User: The target is a bacterial methionine aminopeptidase.

Target sequence: MAVKLKSESEMRIMREAGQIVGQTLAALREKVKPGVDVLELEAFVDDEYERRGVGSPFLDYSPAPKYPPYPSRICISVNDELVHGIPKHRLLKEGDIVSMDLGSVWKGYVGDAAITVGVGKVSAQAQDLIDVTSQALAAGIEAAGKAKHLSDICAAIEDAILPSGYSIVRGYGGHGVGRSMHEAPHIPNHRIRFKGIPIRTGLVIALEPMVIVGGPETYECEDGWTVKTVDGSLCCHFEHTIAIREGQPPEVLTLP

Starting binder: VDLKNVKKFLDKIEKDPFPGYAAWLQLANYLDFYDIASGQIEFSEEDKEVLERLKKQYKRVKAQ

Here is the predicted structure of the unmutated complex.
């Protein structure tokens, strides 16, 4: 699949799309407290998106007719749930970690980002996992500003994670973003054995480290969407959509 | 190293009669990965075998 480079006008629209996601996630972060129902977080997104007239790339998403449509505008994944957690009645408890993955559709373009938030006081390991994963995203973004090829970004993300001893999820990773939520290229969170695509002005990509305390194995739940760790260990997800302009730091489109 | 992880994934998916969205996403990701790689590195026989397995499973999962 060919990589799509975006014009300056497209990247400006994508900044608008990204800011909607960033602002909504910032507000959600402030709502995450012990005793909050996950469904309250979902309802906030629904209200905000309806109020702002914003579309969702997640709601009713079905890549093939046989898959059940995704039933929410937001993925909310708790503790050992890696990604794609379907929001359901669940009271958050002190010590939980909550990943919130949110997308927007704005003027025909997609924004995509995720954060992981600790609920009240979390264990030292949970906090370290959040810190490592957040730092891996920052390292990937920094590398993207000076990368010649995709492999430079992949290596930077891996190098930020490996000293922790935590596992990097395989088969998932970052991706191109544009009019579609998922475009070429796929961006592993670990080293690859070839250069990958060249990093050029107009490339818009989501970087999304996914890190597990224990082993890297995952499985898909019976709900058809939620992905969990096989060994039940904690996992963490951070994501930003960024735009590349050669010779400049990447623009992080999904900041508030 | 990457081949070992892709083979583990393929072993699992080939035994799963009703793979879901996560399987489709991982197959799509691996196929994109190998499409780019095919223009930059010479594939071993093992690479070619893995790629054919990925294509077969992607067609199966998409058709279901």
């Amino acid at each position: 699949m060919a990589v799509k480079l975006k014009s300056e006008s497209e990247m400006r629209i994508m900044r608008e799309a990204g800011q909607i996601v960033g602002q909504t996630l910032a507000a959600l972060r402030e709502k995450v407290k012990p005793g909050v129902d996950v469904l309250e977080l979902e309802a906030f997104v629904d209200d905000e998106y309806e109020r702002r007239g914003v579309g969702s790339p997640f709601l009713d998403y079905s890549p093939a007719p046989k898959y059940p449509p995704y039933p929410s505008r937001i993925c909310i994944s708790v503790n050992d749930e890696l990604v794609h957690g379907i929001p359901k009645h669940r009271l958050l408890k002190e010590g939980d970690i909550v990943s919130m993955d949110l997308g927007s559709v704005w003027k025909g373009y997609v924004g995509d980002a995720a954060i992981t938030v600790g609920v009240g006081k979390v264990s030292a390991q949970a906090q370290d996992l959040i810190d490592v994963t957040s730092q891996a995203l920052a390292a990937g973004i920094e590398a993207a500003g000076k990368a010649k090829h995709l492999s430079d970004i992949c290596a930077a993300i891996e190098d930020a994670i490996l000293p922790s001893g935590y596992s990097i999820v395989r088969g998932y990773g970052g991706h191109g973003v544009g009019r579609s939520m998922h475009e070429a290229p796929h961006i592993p969170n670990h080293r690859i054995r070839f250069k990958g695509i060249p990093i050029r002005t107009g490339l818009v990509i989501a970087l999304e480290p996914m890190v597990i305390v224990g082993g890297p194995e995952t499985y898909e739940c019976e709900d058809g969407w939620t992905v969990k760790t096989v060994d039940g260990s904690l996992c963490c997800h951070f994501e930003h959509t960024i735009a590349i302009r050669e010779g400049q730091p990447p623009e992080v489109l999904t900041l508030p | 190293v990457d081949l070992k992880n892709v083979k583990k994934f393929l072993d699992k998916i080939e035994k799963d009669p009703f793979p879901g969205y996560a399987a489709w996403l991982q197959l799509a990701n691996y196929l994109d990965f190998y499409d780019i790689a095919s223009g930059q590195i010479e594939f071993s026989e093992e690479d070619k075998e893995v790629l054919e397995r990925l294509k077969k499973q992607y067609k199966r999962v998409k058709a279901q």

Model: All structures and outcomes here are computed, not measured, with each effect drawn from comparing predicted interfaces.

User: With arginine in place of the binder's Trp24, is predicted binding tightened or loosened?

Model: Greatly loosened, by the look of it. Trp24, on helix 2, rests against target Pro63 and Tyr67, whereas the mutant cannot be placed reliably. A flexible, charged side chain may replace that ring packing poorly in this sequence.

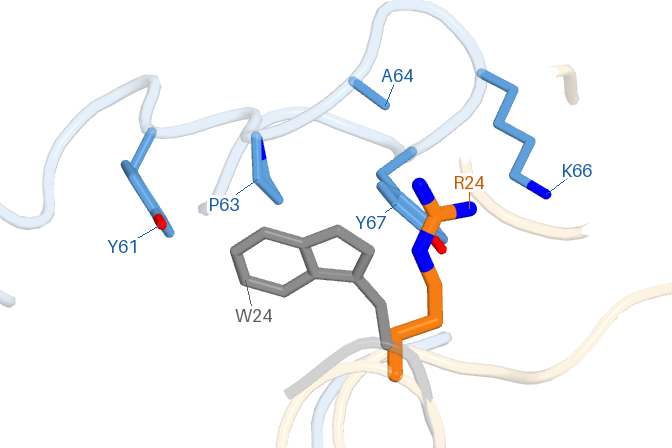
Arginine (orange) in place of binder Trp24 (gray), with target residues including Pro63 and Tyr67 in blue. Here and below, any dashes link polar atoms that lie close in one sampled model; only those that persist from model to model count as bonds in the text.

User: Do histidine in place of Gln26, aspartate in place of Asn29 and valine in place of Ala37 make the binder less effective?

Model: Yes, far less, as predicted. On helix 2, Gln26 and Asn29 hydrogen-bond to the target backbone at Arg170 and Gly171, and Ala37 touches target Phe194. No dependable pose remains. Disrupted hydrogen bonds are plausible, but no substitution is isolated.

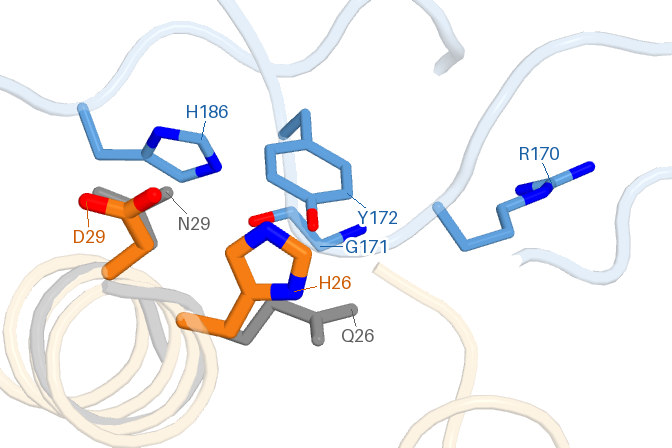
Histidine and aspartate in place of binder Gln26 and Asn29, near target Arg170 and Gly171.

User: True or false: glutamine in place of Tyr21, with methionine in place of Phe33, would outperform the starting binder.

Model: False, it is expected to underperform badly, with no clear placement. Tyr21 nestles among target Tyr61, Pro63, His84 and Trp225, while Phe33 meets target Pro188, Ile192 and Phe194. Losing the well-surrounded tyrosine ring may be costly, though the effects cannot be separated.

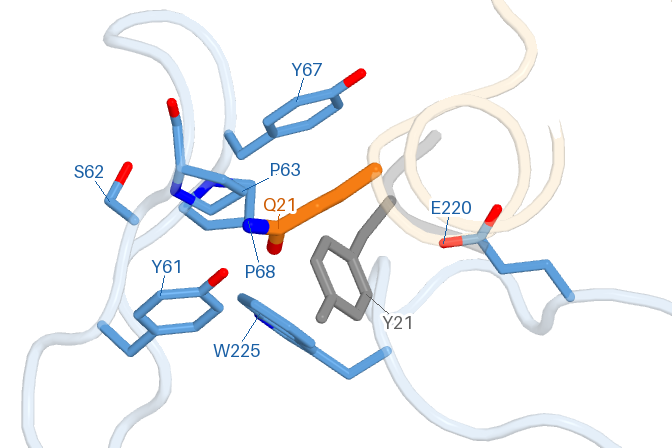
Glutamine in place of binder Tyr21, near target Tyr61, Pro63 and Trp225.

User: What is the expected outcome of valine in place of Phe33?

Model: Likely improved binding, making this the working design. Valine keeps only the contact with target Phe194. Elsewhere, binder Asp2 gains a salt bridge to target Arg170, and binder Asn29 a hydrogen bond to target His186. A smaller hydrophobic group perhaps lets helix 2 settle better.

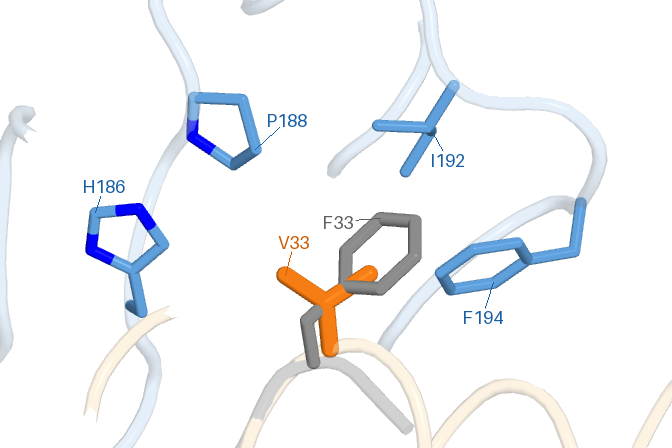
Valine in place of binder Phe33, near target Pro188, Ile192 and Phe194.

User: With aspartate in place of Asn5, arginine in place of Trp24 and isoleucine in place of Gln40, does binding tighten or loosen?

Model: It is predicted to loosen sharply, leaving the pose uncertain. Besides Trp24's ring, the mutant gives up Asn5, which touches target Arg170, and Gln40, which hydrogen-bonds to the target backbone at Lys195 and Gly196. Isoleucine's side chain cannot make those bonds, though any of the three could contribute.

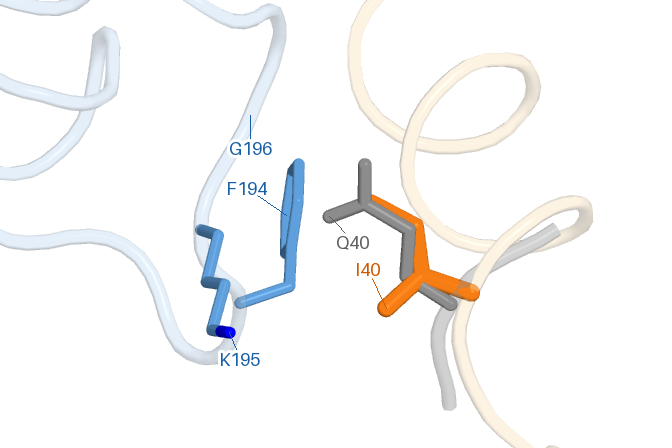
Isoleucine in place of binder Gln40, near target Phe194, Lys195 and Gly196.

User: Do isoleucine in place of Lys12 and histidine in place of Gln64 render the binder less effective?

Model: Yes, much less in the prediction, which finds no convincing pose. Lys12, on helix 1, donates a hydrogen bond to the backbone of target Thr218, and terminal Gln64 lies against target Lys66. Disturbing either could be responsible.

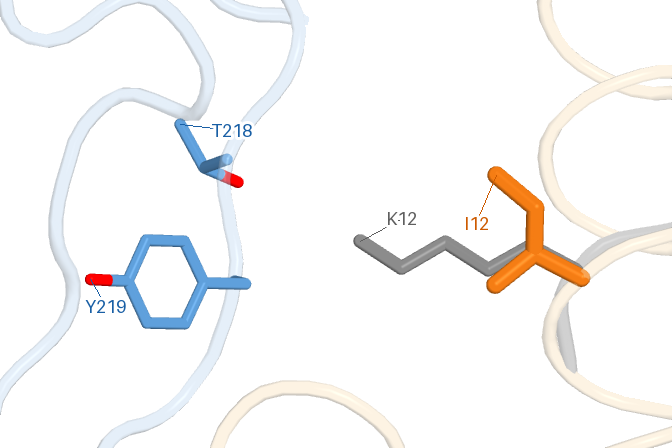
Isoleucine in place of binder Lys12, near target Thr218 and Tyr219.

User: True or false: asparagine in place of Gly20, with tyrosine in place of Gln64, would beat the working design.

Model: False, modelled binding is far worse and the placement unreliable. Gly20's backbone hydrogen-bonds to target Glu220 from the loop before helix 2. A side chain might distort that loop, although tyrosine could also fit poorly beside target Lys66.

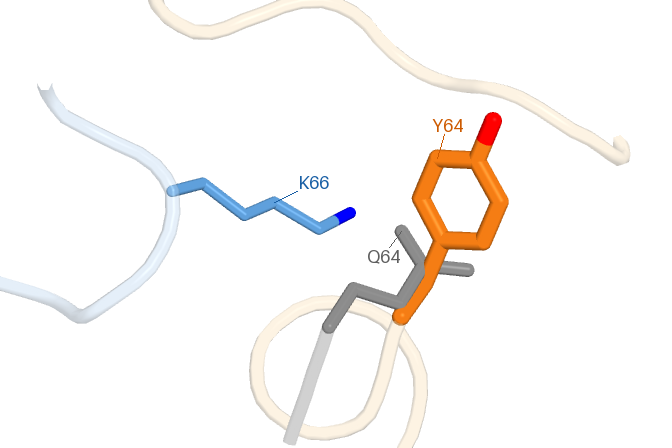
Tyrosine in place of binder Gln64, with target Lys66.

User: Give the expected outcome of alanine in place of Gly20 and arginine in place of Ala37.

Model: Likely severely impaired, with no trustworthy pose. Alanine may strain the loop that meets target Glu220, or arginine may crowd target Phe194. Gly20 again changes alongside another residue, so the cause stays open.

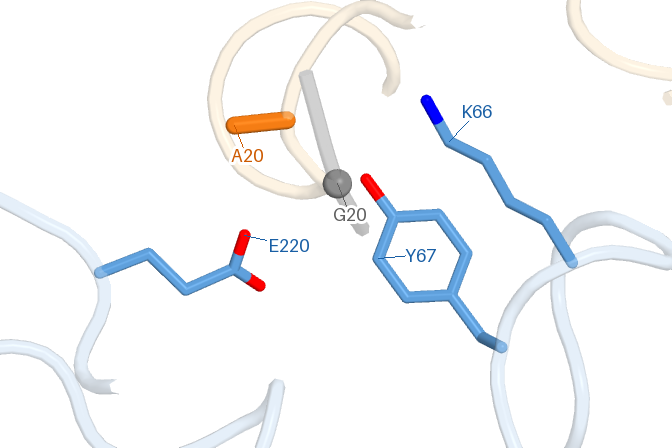
Alanine in place of binder Gly20, with target Lys66, Tyr67 and Glu220.

User: With methionine in place of Gln64, is binding tightened or loosened?

Model: Seemingly neither, as modelled, so the working design stands. Methionine still lies against target Lys66 but loses the backbone hydrogen bond to it, suggesting that bond matters little.

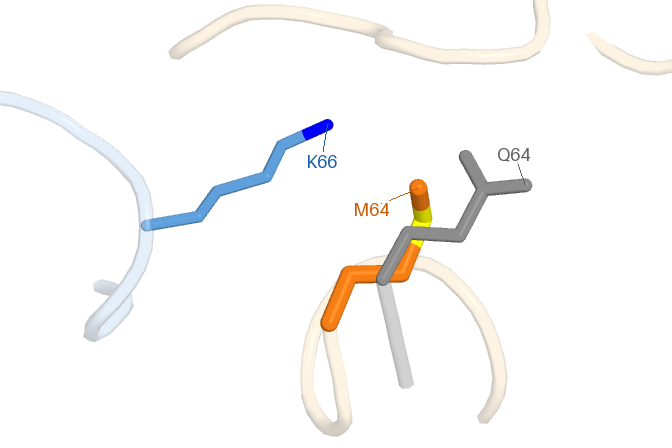
Methionine in place of binder Gln64, with target Lys66.

User: Do tyrosine in place of Asn5, serine in place of Asp32 and aspartate in place of Gln64 make the binder less effective?

Model: No, it is predicted to be more effective, and all three carry forward. Tyr5, on helix 1, keeps the contact with target Arg170, perhaps offering it a broader surface. Ser32 loses aspartate's hydrogen bond to target His186 and only grazes it. Asp64 lets go of target Lys66, which bonds to binder Val61's backbone instead. No single substitution can be credited.

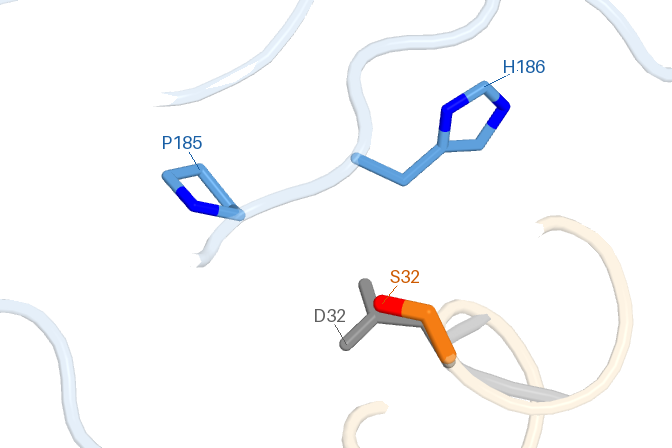
Serine in place of binder Asp32, near target Pro185 and His186.

User: True or false: arginine in place of Trp24, with glutamine in place of Asp64, would outperform the working design.

Model: True, it is predicted to bind better, and both are kept. Arg24 holds on to target Pro63 but leaves target Tyr67, which now meets binder Phe18 and the backbone of binder Tyr21. Binder Ala23 gains a backbone hydrogen bond to target Glu220, while Val61 loses its own to target Lys66. Gln64 merely brushes the target. Since arginine fared badly earlier, its effect appears to depend on the surrounding sequence.

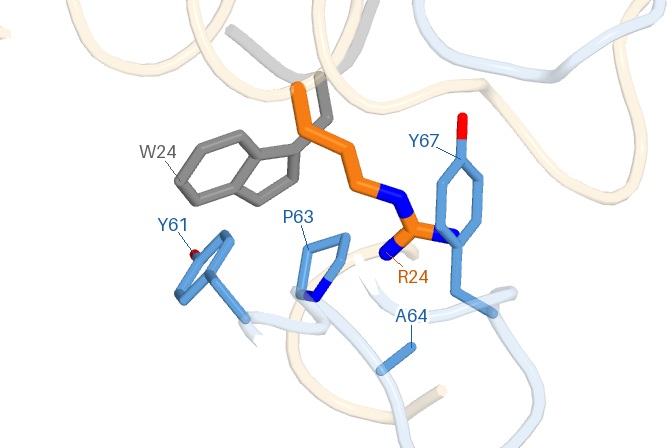
Arginine in place of binder Trp24, near target Pro63 and Tyr67.

User: What is expected from tryptophan in place of Pro19 and leucine in place of Gln40?

Model: Likely much weaker binding, in a different pose. Pro19 only skims target Tyr67, whereas Trp19 lands on target Ala26, Ile115, Leu255 and Pro256. Leu40 makes no lasting contact. Both losing glutamine's hydrogen bonds and removing the loop's rigid proline could undermine the original fit.

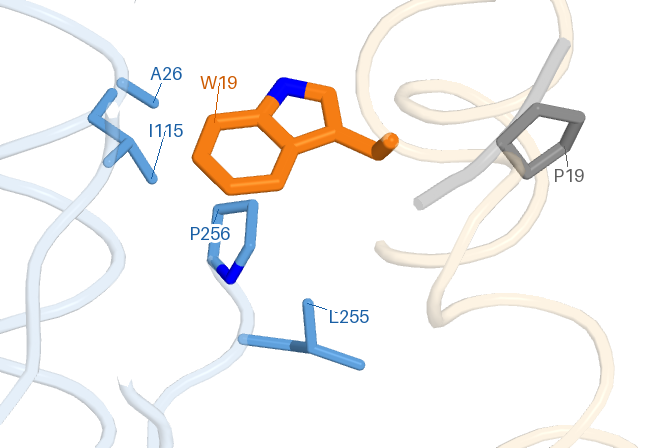
Tryptophan in place of binder Pro19, with target Ala26, Ile115, Leu255 and Pro256.

User: With glutamate in place of Asp2 and glycine in place of Leu25, does binding tighten or loosen?

Model: It loosens greatly, going by the prediction. Glu2 touches target His190 but lacks aspartate's hydrogen bond there and its salt bridge to target Arg170. Gly25 loses leucine's packing against target Tyr172 and may destabilize helix 2. Binder Phe18 and Arg24 also part from target Tyr67 and Pro63.

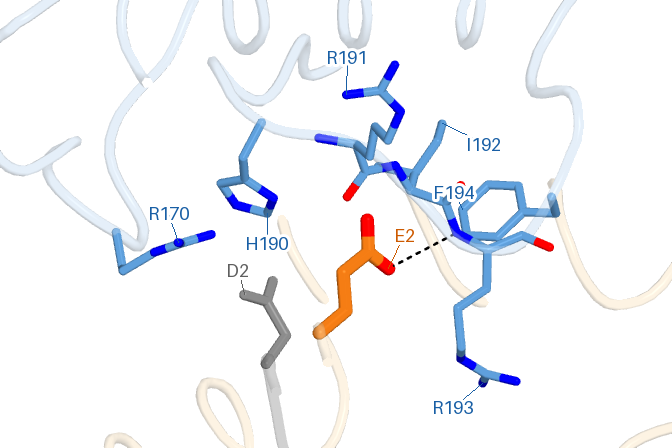
Glutamate in place of binder Asp2, near target Arg170 and His190.

User: Does phenylalanine in place of Asp35 render the binder less effective?

Model: No, about equally effective in the prediction, and it is not kept. Asp35 hardly reaches target Met1, and phenylalanine finds no steady partner. Binder Val33 gains contact with target Pro188 while binder Tyr30 loses its hydrogen bond to target Gly171, changes that may offset each other.

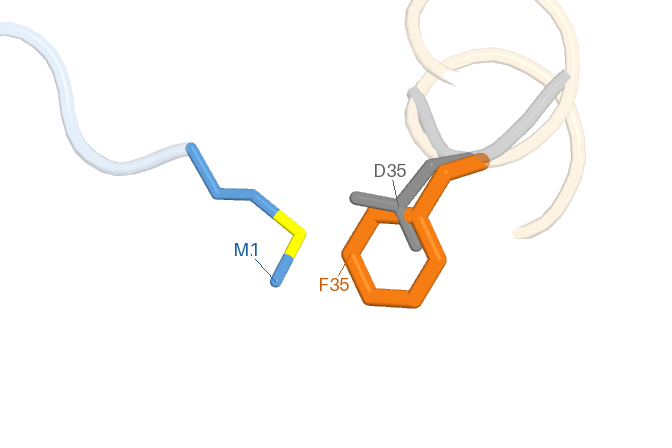
Phenylalanine in place of binder Asp35, with target Met1.

User: True or false: methionine in place of Val1, with glutamate in place of Asp47, would outperform the working design.

Model: True, computed binding improves, and both carry forward. Neither old residue has a steady contact in the working design. Binder Met1 now reaches target Phe194, and Glu47, on helix 3, forms a salt bridge with target Arg193. Longer side chains plausibly help, though their shares are unknown.

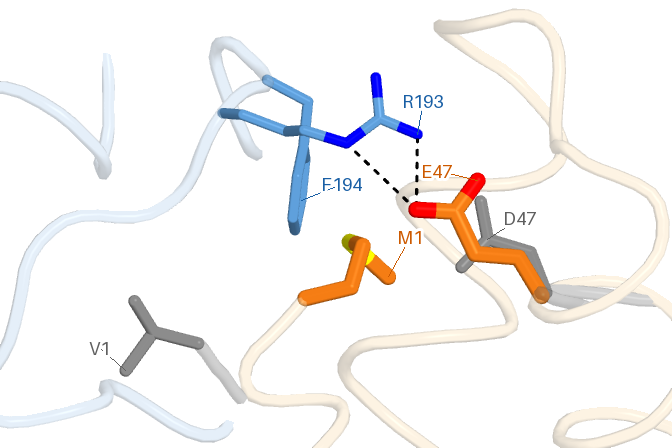
Methionine and glutamate in place of binder Val1 and Asp47, with target Arg193 and Phe194.

User: Which design ranks best overall, and what does this target want?

Model: The best predicted binder differs from the start by Met1, Tyr5, Arg24, Ser32, Val33 and Glu47, and ranks far above it: MDLKYVKKFLDKIEKDPFPGYAARLQLANYLSVYDIASGQIEFSEEEKEVLERLKKQYKRVKAQ

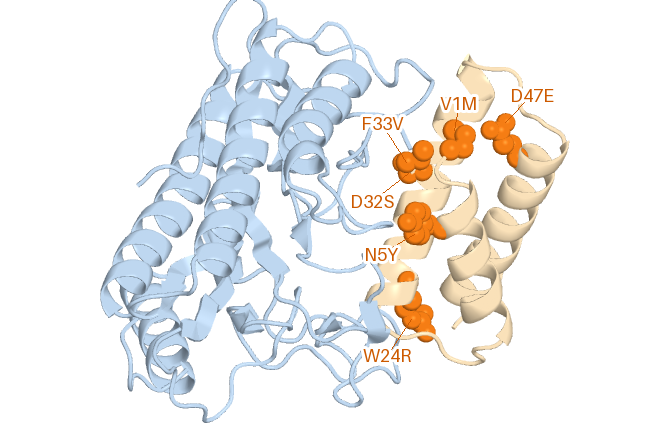
The whole complex, with the target pale blue, the binder pale orange and changed side chains as orange spheres.

The predictions favor an interface carried by helix 2: aromatic Tyr21 among the target's rings, hydrophobic Leu25 on target Tyr172, and nonpolar Val33, Ile36 and Ala37 around target Phe194. Binder Gln26, Asn29, Tyr30 and Gln40 supply hydrogen bonds to the target's backbone. At the edges, they favor binder Met1 and Tyr5 for packing, and acidic Asp2 and Glu47 opposite target Arg170 and Arg193.

They disfavor stripping those hydrogen-bonding groups, shrinking binder Tyr21 or Leu25, or altering its Pro19 and Gly20 loop, though that evidence comes from combined substitutions. Binder positions 35 and 64 look more tolerant, while arginine at 24 is favored only alongside other changes.